Side-chain substitutions in a minibinder against a RelE/StbE family toxin

The binder covers a patch of β-sheet on a bacterial addiction module toxin of the RelE/StbE family, together with nearby loop residues and part of a helix. This surface combines nonpolar side chains with positively charged lysines and arginines.

Target sequence: MHIISIKMLREFWQKHPEAEGVLREWHSVVEHAEFSDFNHVRTMFNSADYVPPYTIFDVGGNNYRLVVIVRYRFKKVFVHKVMTHREYDDWNKLYRKGKG

Starting binder, 80 residues: SAAARRAAMLELNLARMELQHQVDESEYKLKEGAKRGLGPGATPELRSYARTRDEARPKLAELEKYLAGNPDYREYMRNQ

This is the structural model for those sequences.
């Protein structure tokens, strides 16, 4: 998959240096993968979740969340947010309320 | 419809993200080359990044100007 953008990952681990290794590993795995659909994502990332239009990855055990949009036909992954678990819980509560 | 407008704003935001990525990664690669004493013309790879940067910058600026004036985009971004 083509990942848009590694800059968001770099900016996150500049603030959270302990996350660099796990985010680089996620980037490498996803860059070399070709996902056909969300079920295929789940075979590689067992804890991945789907909250339309977003796909949610757990990274670094339960420490970090990547909120992305996957364009399967175009082989692109758009990184919307990189968050700590706590930031994700707060965002998810607001997102679910604002979605209606 | 509201669903059609949301889908259109999603597509425009993904296009913006892709242009921003092209600018950011091209600039990053050119900066890394410059740290090694290599100008943007030094290698085929660095020339390709320089072309990508120069093509993407005006497109990104035009799109961001359009989106800044678009009330549907502002509402879409508030709900993200």
């Amino acid at each position: 998959m083509h990942i848009i953008s590694i800059k968001m990952l770099r900016e996150f681990w500049q603030k959270h240096p302990e996350a660099e290794g796990v985010l680089r590993e996620w980037h490498s795995v996803v860059e070399h993968a070709e996902f056909s659909d969300f079920n295929h994502v789940r075979t590689m990332f067992n804890s991945a979740d789907y909250v339309p239009p977003y796909t949610i990855f757990d990274v670094g055990g339960n420490n970090y969340r990547l909120v992305v949009i996957v364009r399967y036909r175009f082989k692109k992954v758009f990184v919307h947010k990189v968050m700590t678990h706590r930031e994700y819980d707060d965002w998810n509560k607001l997102y679910r309320k604002g979605k209606g | 419809s509201a669903a059609a407008r949301r889908a259109a704003m999603l597509e425009l935001n993904l296009a913006r993200m892709e242009l921003q990525h092209q600018v950011d990664e091209s600039e990053y690669k050119l900066k890394e080359g410059a740290k090694r004493g290599l100008g943007p013309g030094a290698t085929p790879e660095l020339r390709s990044y320089a072309r990508t940067r120069d093509e993407a910058r005006p497109k990104l600026a035009e799109l961001e100007k359009y989106l800044a004036g678009n009330p549907d985009y502002r509402e879409y971004m508030r709900n993200q």

All structures here are modeled, and every statement about binding is a prediction drawn from them, not a measurement.

The starting binder engages the target mainly through its first helix. Binder L14 rests against target I69, R71 and F78, and binder M17 also meets F78. Binder E11, E18, D24 and E25 form salt bridges with target R71, K76, K7 and R10, respectively. Binder H21 contacts target I4 and S5, binder Y28 lies against target R10, and the binder's terminal Q80 hydrogen-bonds to target Y54 and W91. Each trial modifies the reference, the best design so far, and is compared with it.

(1) Swapping in E11Y/E18L/Y28H is predicted to leave a much weaker binder. Binder Y11 and L18 still touch target R71 and K76, respectively, but cannot form the glutamates' salt bridges. Binder H28 loses the tyrosine's contact with target R10. Elsewhere, binder D24 stops packing against target K7, while binder H21 gains a hydrogen bond to target H2. Lost charge pairing is a plausible cause, though the individual effects cannot be separated. The starting design remains the reference.

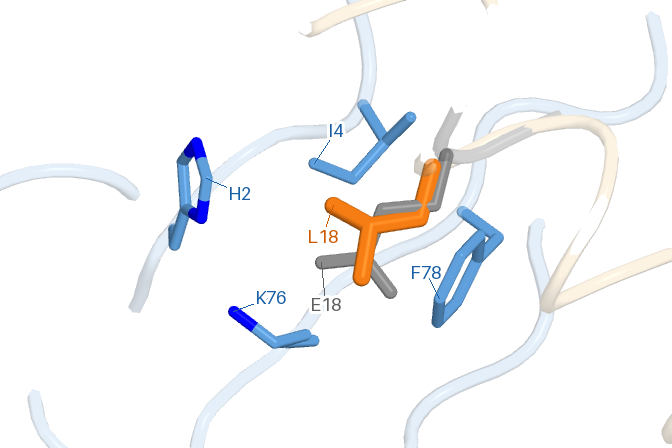
Binder E18L beside target H2, I4, K76 and F78, with the old side chain gray, the new one orange and target residues blue. Dashes in these pictures mark polar contacts in a single prediction; a bond that most other predictions lack is treated as absent in the text.

(2) For binding to the target, H21S is predicted to be beneficial. The histidine lies against target I4 and S5 and hydrogen-bonds to S5, whereas the serine only grazes them. The contacts alone do not explain the gain, but a smaller residue may let the helix settle more comfortably. H21S is carried forward.

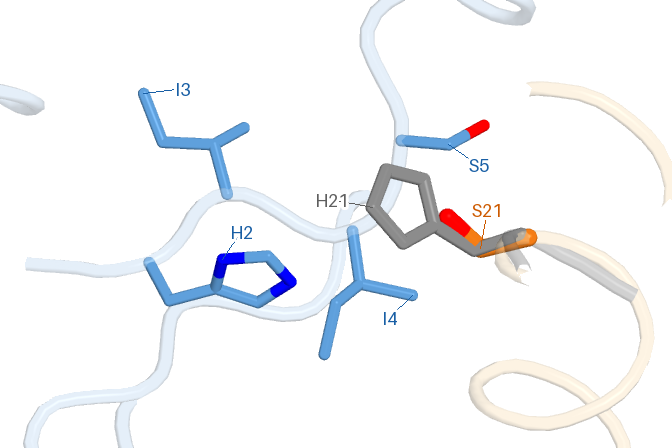
Binder H21S beside target H2, I3, I4 and S5.

(3) As for E62R, the design is expected to bind about as well as before. Position 62 lies in the binder's second helix, where neither side chain makes a lasting contact with the target, which probably explains why reversing the charge matters so little. The reference keeps E62.

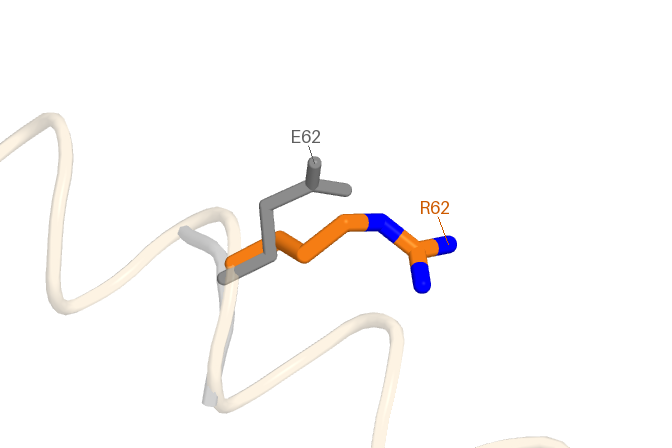
Binder E62R, with no target residue near enough to be drawn.

(4) The prediction is that L14A/Q80R greatly weakens binding. In the reference, binder L14 sits against target I69, R71 and F78, while binder Q80 touches target H80 in addition to making its hydrogen bonds. The variant cannot be placed reliably, so its contacts are unknown. Alanine may leave the nonpolar patch underfilled, and arginine may be repelled by target K81. Neither substitution is kept.

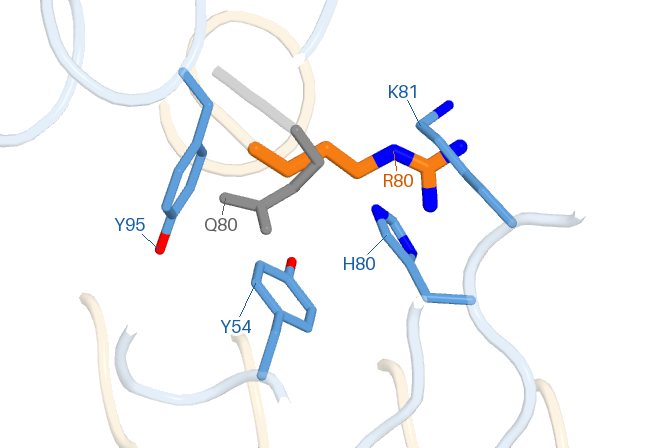
Binder Q80R, laid onto the reference pose, near target Y54, H80, K81 and Y95.

(5) The L14W/S21A variant is expected to bind far less tightly than the reference. Binder W14 still meets target I69, R71 and F78, and binder A21, like the serine, only brushes target I4 and S5. Binder E18 gains contact with target F78, but binder L10 loses its contact with target P53, and binder Q80 loses target H80 and the backbone hydrogen bond to W91. These scattered changes suggest that the bulky indole shifts the binder, although S21A may contribute. The reference is unchanged.

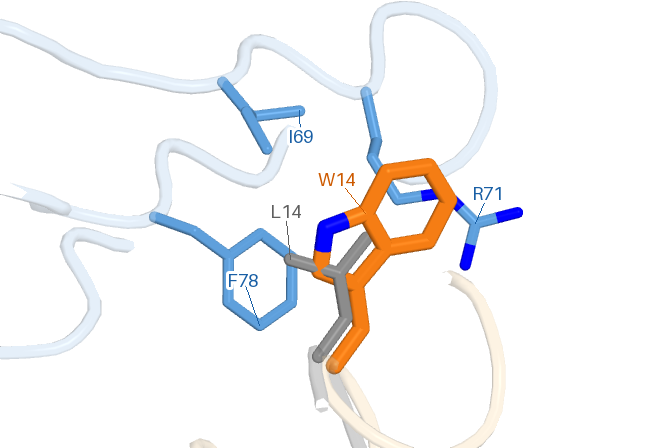
Binder L14W beside target I69, R71 and F78.

(6) L14R appears to impair predicted binding severely. The leucine's packing against target I69, R71 and F78 gives way to a complex with no dependable geometry. Arginine would bring a positive charge onto a largely nonpolar patch, next to the like charge of target R71, and both features are probably unfavorable. Binder L14 stays.

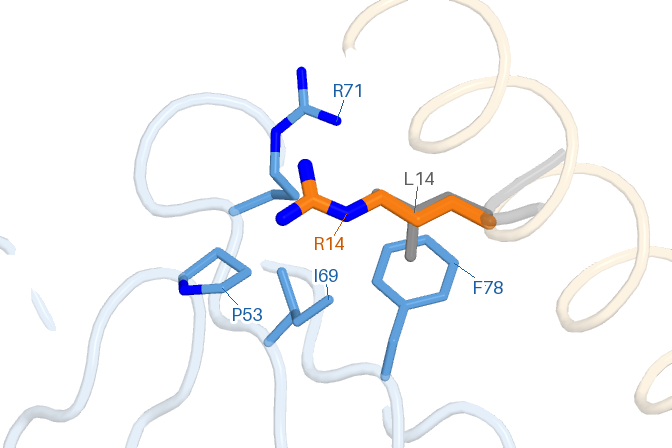
Binder L14R, laid onto the reference pose, near target P53, I69, R71 and F78.

(7) Introducing L14F is predicted to give a weaker binder. Phenylalanine preserves the contacts with target I69, R71 and F78, yet binder L10 parts from target P53, and binder Q80 loses both its hydrogen bond to target Y54 and its contact with H80. Nonpolar character alone seems insufficient here: the larger, flat ring may fit only at the expense of contacts elsewhere. The reference retains leucine.

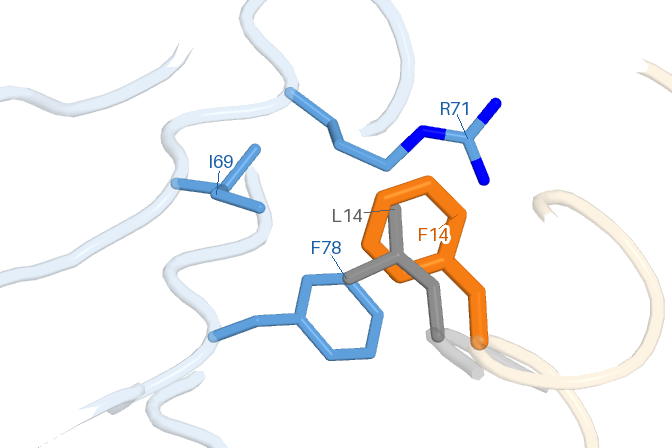
Binder L14F beside target I69, R71 and F78.

(8) For modeled binding, L10M/L63F is beneficial. Binder M10 keeps the leucine's contact with target P53 and also reaches target I69, whereas position 63, in the second helix, has no persistent target contact before or after. Binder Q80 loses its backbone hydrogen bond to target W91. The longer, flexible methionine plausibly extends the nonpolar interface, but its effect is not isolated from that of L63F. Both substitutions enter the reference.

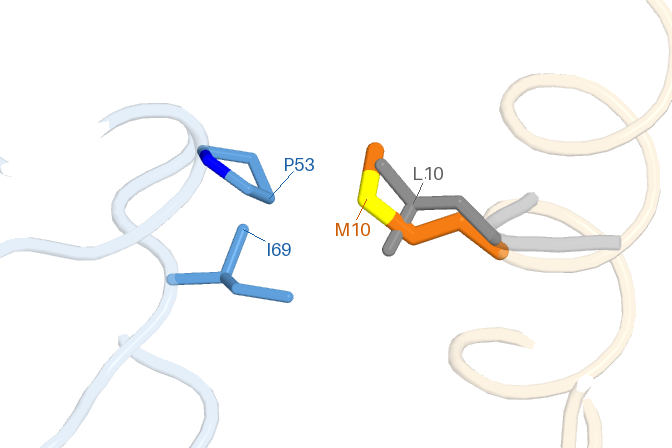
Binder L10M beside target P53 and I69.

(9) With Q80K, the binder is predicted to end up binding worse. Lysine still touches target H80, but it gives up the glutamine's hydrogen bond to target Y54 and places a positive charge close to target K81. Repulsion is a likely cause, perhaps compounded by the missing bond. The substitution is dropped.

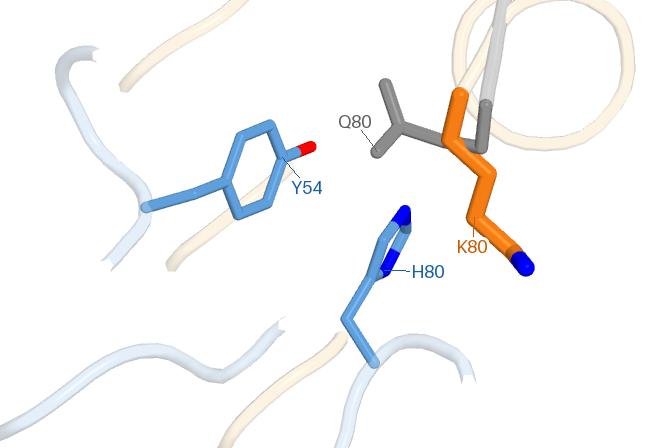
Binder Q80K beside target Y54 and H80.

(10) The expectation is that E18D/E64L/Q80L strengthens binding. Binder D18 keeps the salt bridge with target K76 and the contact with target I4, though the shorter side chain no longer packs against K76. Binder L80 rests on target H80 without the hydrogen bond to Y54, suggesting that this bond is dispensable. Position 64, in the second helix, makes no stable target contact in either form. No new contact accounts for the gain, and no single substitution can be credited. All three are carried forward.

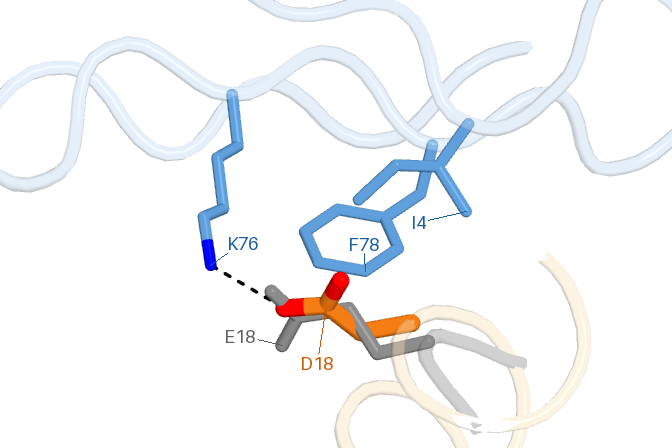
Binder E18D beside target I4, K76 and F78.

(11) Swapping in M17S/Y28L is predicted to leave a far weaker binder. In the reference, binder M17 covers target F78 and binder Y28 lies along target R10, but the variant has no well-defined binding position. Serine offers little nonpolar surface to a phenyl ring, and leucine lacks the aromatic face that suits an arginine, so either change could be responsible. The reference stands.

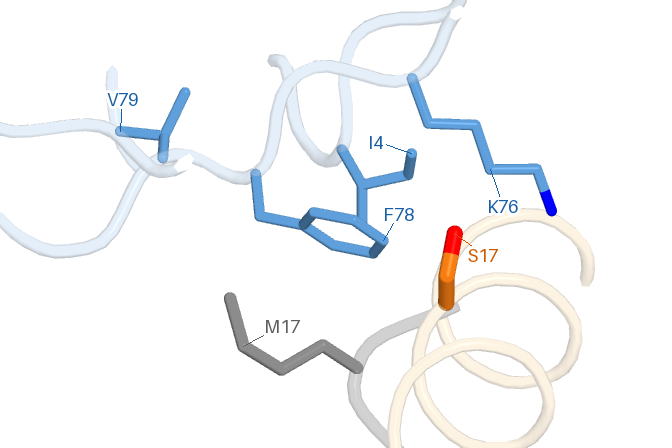
Binder M17S near target I4, K76, F78 and V79.

(12) For binding to the target, M17S/D18V is computed to be highly detrimental. The model offers no trustworthy placement for this variant. It removes the methionine that meets target F78 and the carboxylate that pairs with target K76. The recurrence of M17S in a large loss suggests that binder M17 matters, although neither trial tests it alone. Both substitutions are discarded.

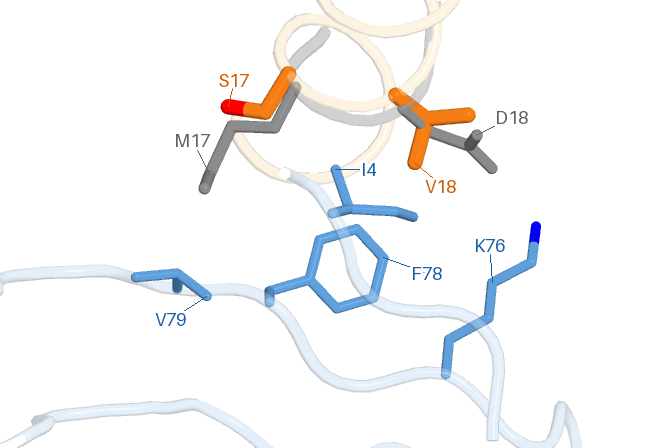
Binder M17S/D18V, laid onto the reference pose, near target I4, K76, F78 and V79.

(13) As for D18R/E25R, predicted binding ends up much worse. In the reference, binder D18 pairs with target K76, while binder E25, initially paired with target R10, now only skims target S5 and I6. The variant's contacts cannot be assigned with confidence. Replacing acids with arginines removes the pairing with K76 and probably creates repulsion from this basic surface. The reference keeps both acids.

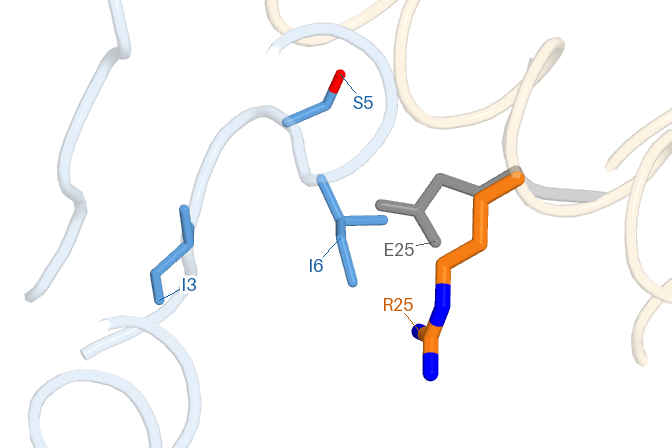
Binder E25R, laid onto the reference pose, near target I3, S5 and I6.

(14) The prediction is that M10F/S21V/L80M sharply weakens binding. Beforehand, binder M10 spans target P53 and I69, binder S21 lightly touches target I4 and S5, and binder L80 meets target H80. Afterward, the arrangement of the complex is uncertain. A rigid ring may fit less well than methionine, and β-branched valine is often unfavorable in a helix, but the cause is unresolved. None of the substitutions is retained.

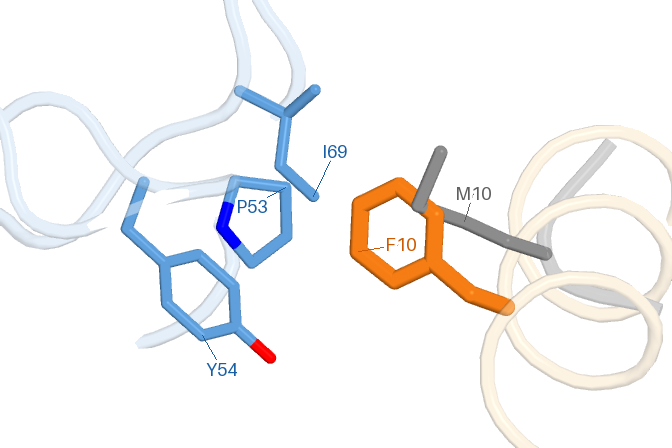
Binder M10F near target P53, Y54 and I69.

(15) The E11L/L14W/S21Y variant is expected to bind much less tightly than the reference. No reliable bound arrangement emerges. Leucine cannot reproduce the salt bridge from binder E11 to target R71, and large aromatic residues replace both the leucine over target I69, R71 and F78 and the serine beside target I4 and S5. Lost charge pairing and crowding may act together. The reference is unchanged.

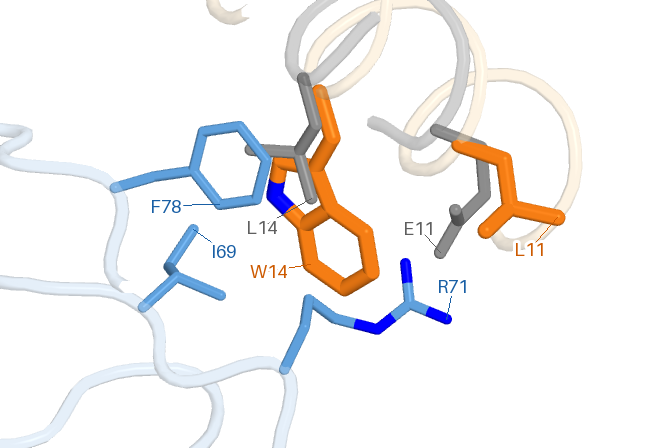
Binder E11L/L14W near target I69, R71 and F78.

(16) S21L/Y28W appears to impair modeled binding greatly. Both substitutions add bulk, one where binder S21 grazes target I4 and S5, the other where binder Y28 meets target R10. The larger side chains may keep the helix from seating, but the variant's position is too uncertain to show this. Neither is adopted.

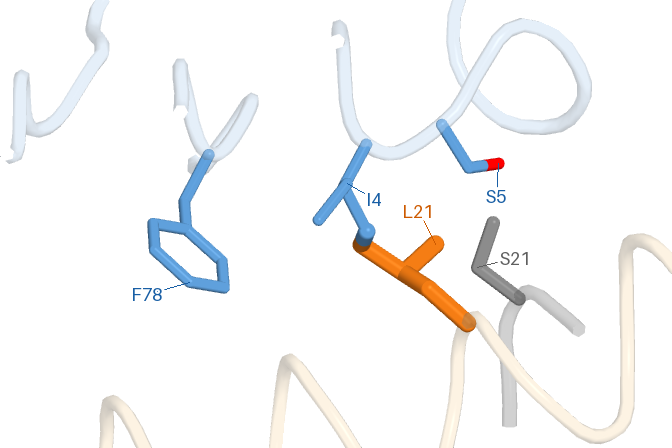
Binder S21L near target I4, S5 and F78.

(17) Introducing E11D/L14I is predicted to yield a much weaker binder. Binder D11 preserves the salt bridge with target R71, and binder I14 still meets target I69 and F78 but no longer R71. This modest change in contacts only partly explains so large a loss. A shorter acid and a β-branched isomer of leucine may together spoil the fit around target R71. The reference keeps E11 and L14.

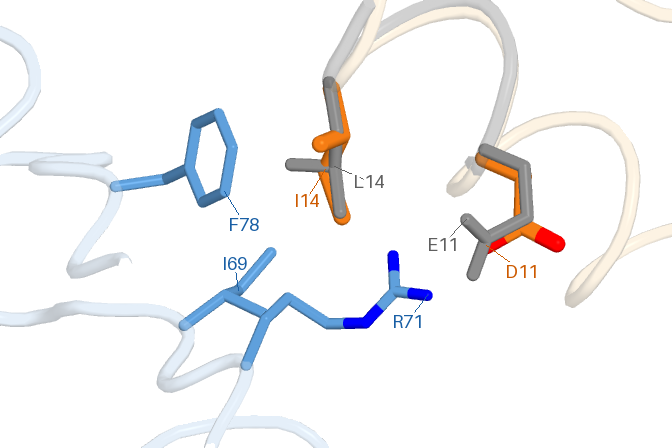
Binder E11D/L14I beside target I69, R71 and F78.

(18) For binding to the target, L14F is predicted to be detrimental in the current reference too. The ring maintains the leucine's contacts with target I69, R71 and F78, but binder M10 loses target P53 and I69. As in trial 7, extra bulk at position 14 seems to dislodge the binder residue one helical turn away. Leucine is retained.

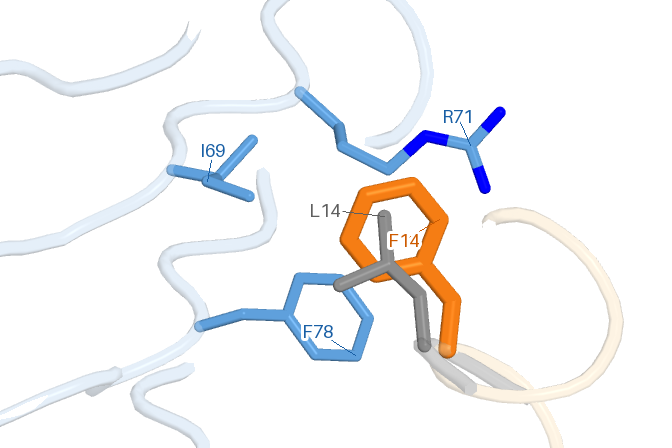
Binder L14F with target I69, R71 and F78.

(19) With D18E/S21L/E25D, the binder is expected to end up binding far worse. Binder E18 keeps the aspartate's interactions and adds packing against target K76 and F78, and binder L21 now presses on target I4. However, binder D25 loses the glutamate's light touch on target S5 and I6, and binder L14, D24 and Y28 stop packing against target R71, K7 and R10, respectively. Added bulk at positions 18 and 21 may lever other parts of the helix away. The variant is not kept.

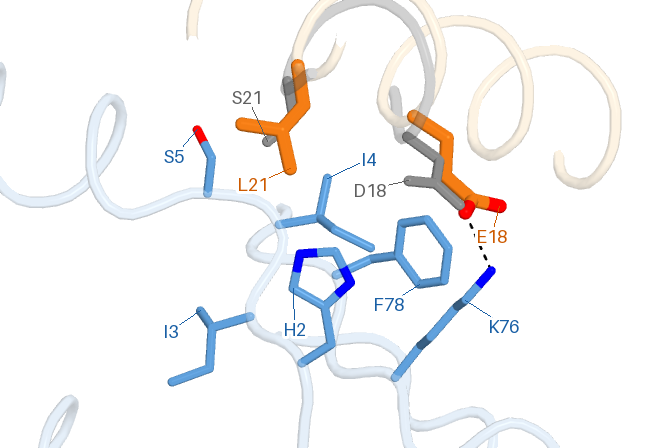
Binder D18E/S21L beside target H2, I3, I4, S5, K76 and F78.

The best design overall is the reference established in trial 10, which carries L10M/E18D/H21S/L63F/E64L/Q80L. It is predicted to bind far better than the starting design, and its interface is modeled with confidence.

Final binder sequence: SAAARRAAMMELNLARMDLQSQVDESEYKLKEGAKRGLGPGATPELRSYARTRDEARPKLAEFLKYLAGNPDYREYMRNL

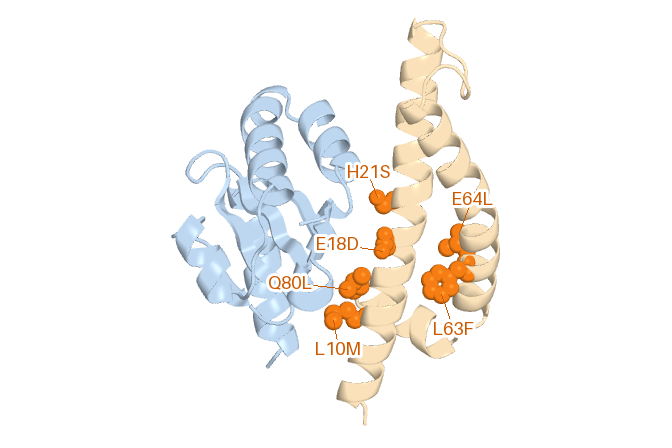
The final complex, with the target pale blue, the binder pale orange and side chains that differ from the start as orange spheres.

Against this target, the predictions favor a helix with a closely fitted nonpolar center. Binder position 14 prefers leucine over target I69, R71 and F78: phenylalanine or arginine alone lowers predicted binding, and alanine, isoleucine and tryptophan occur only in strongly disfavored combinations. Flexible methionines at binder positions 10 and 17 extend this center over target P53, I69 and F78.

Around it, the favored design pairs binder E11, D18 and D24 with target R71, K76 and K7, respectively, and lays the aromatic ring of binder Y28 against target R10, although none of these positions is tested alone. Binder position 21 does best with a small serine, and position 80 with an uncharged residue such as leucine beside target H80. The predictions argue against positive charge facing the target's basic residues, against removing the paired acids, and against extra bulk at binder positions 14 and 21, where local contact can come at the expense of the rest of the interface.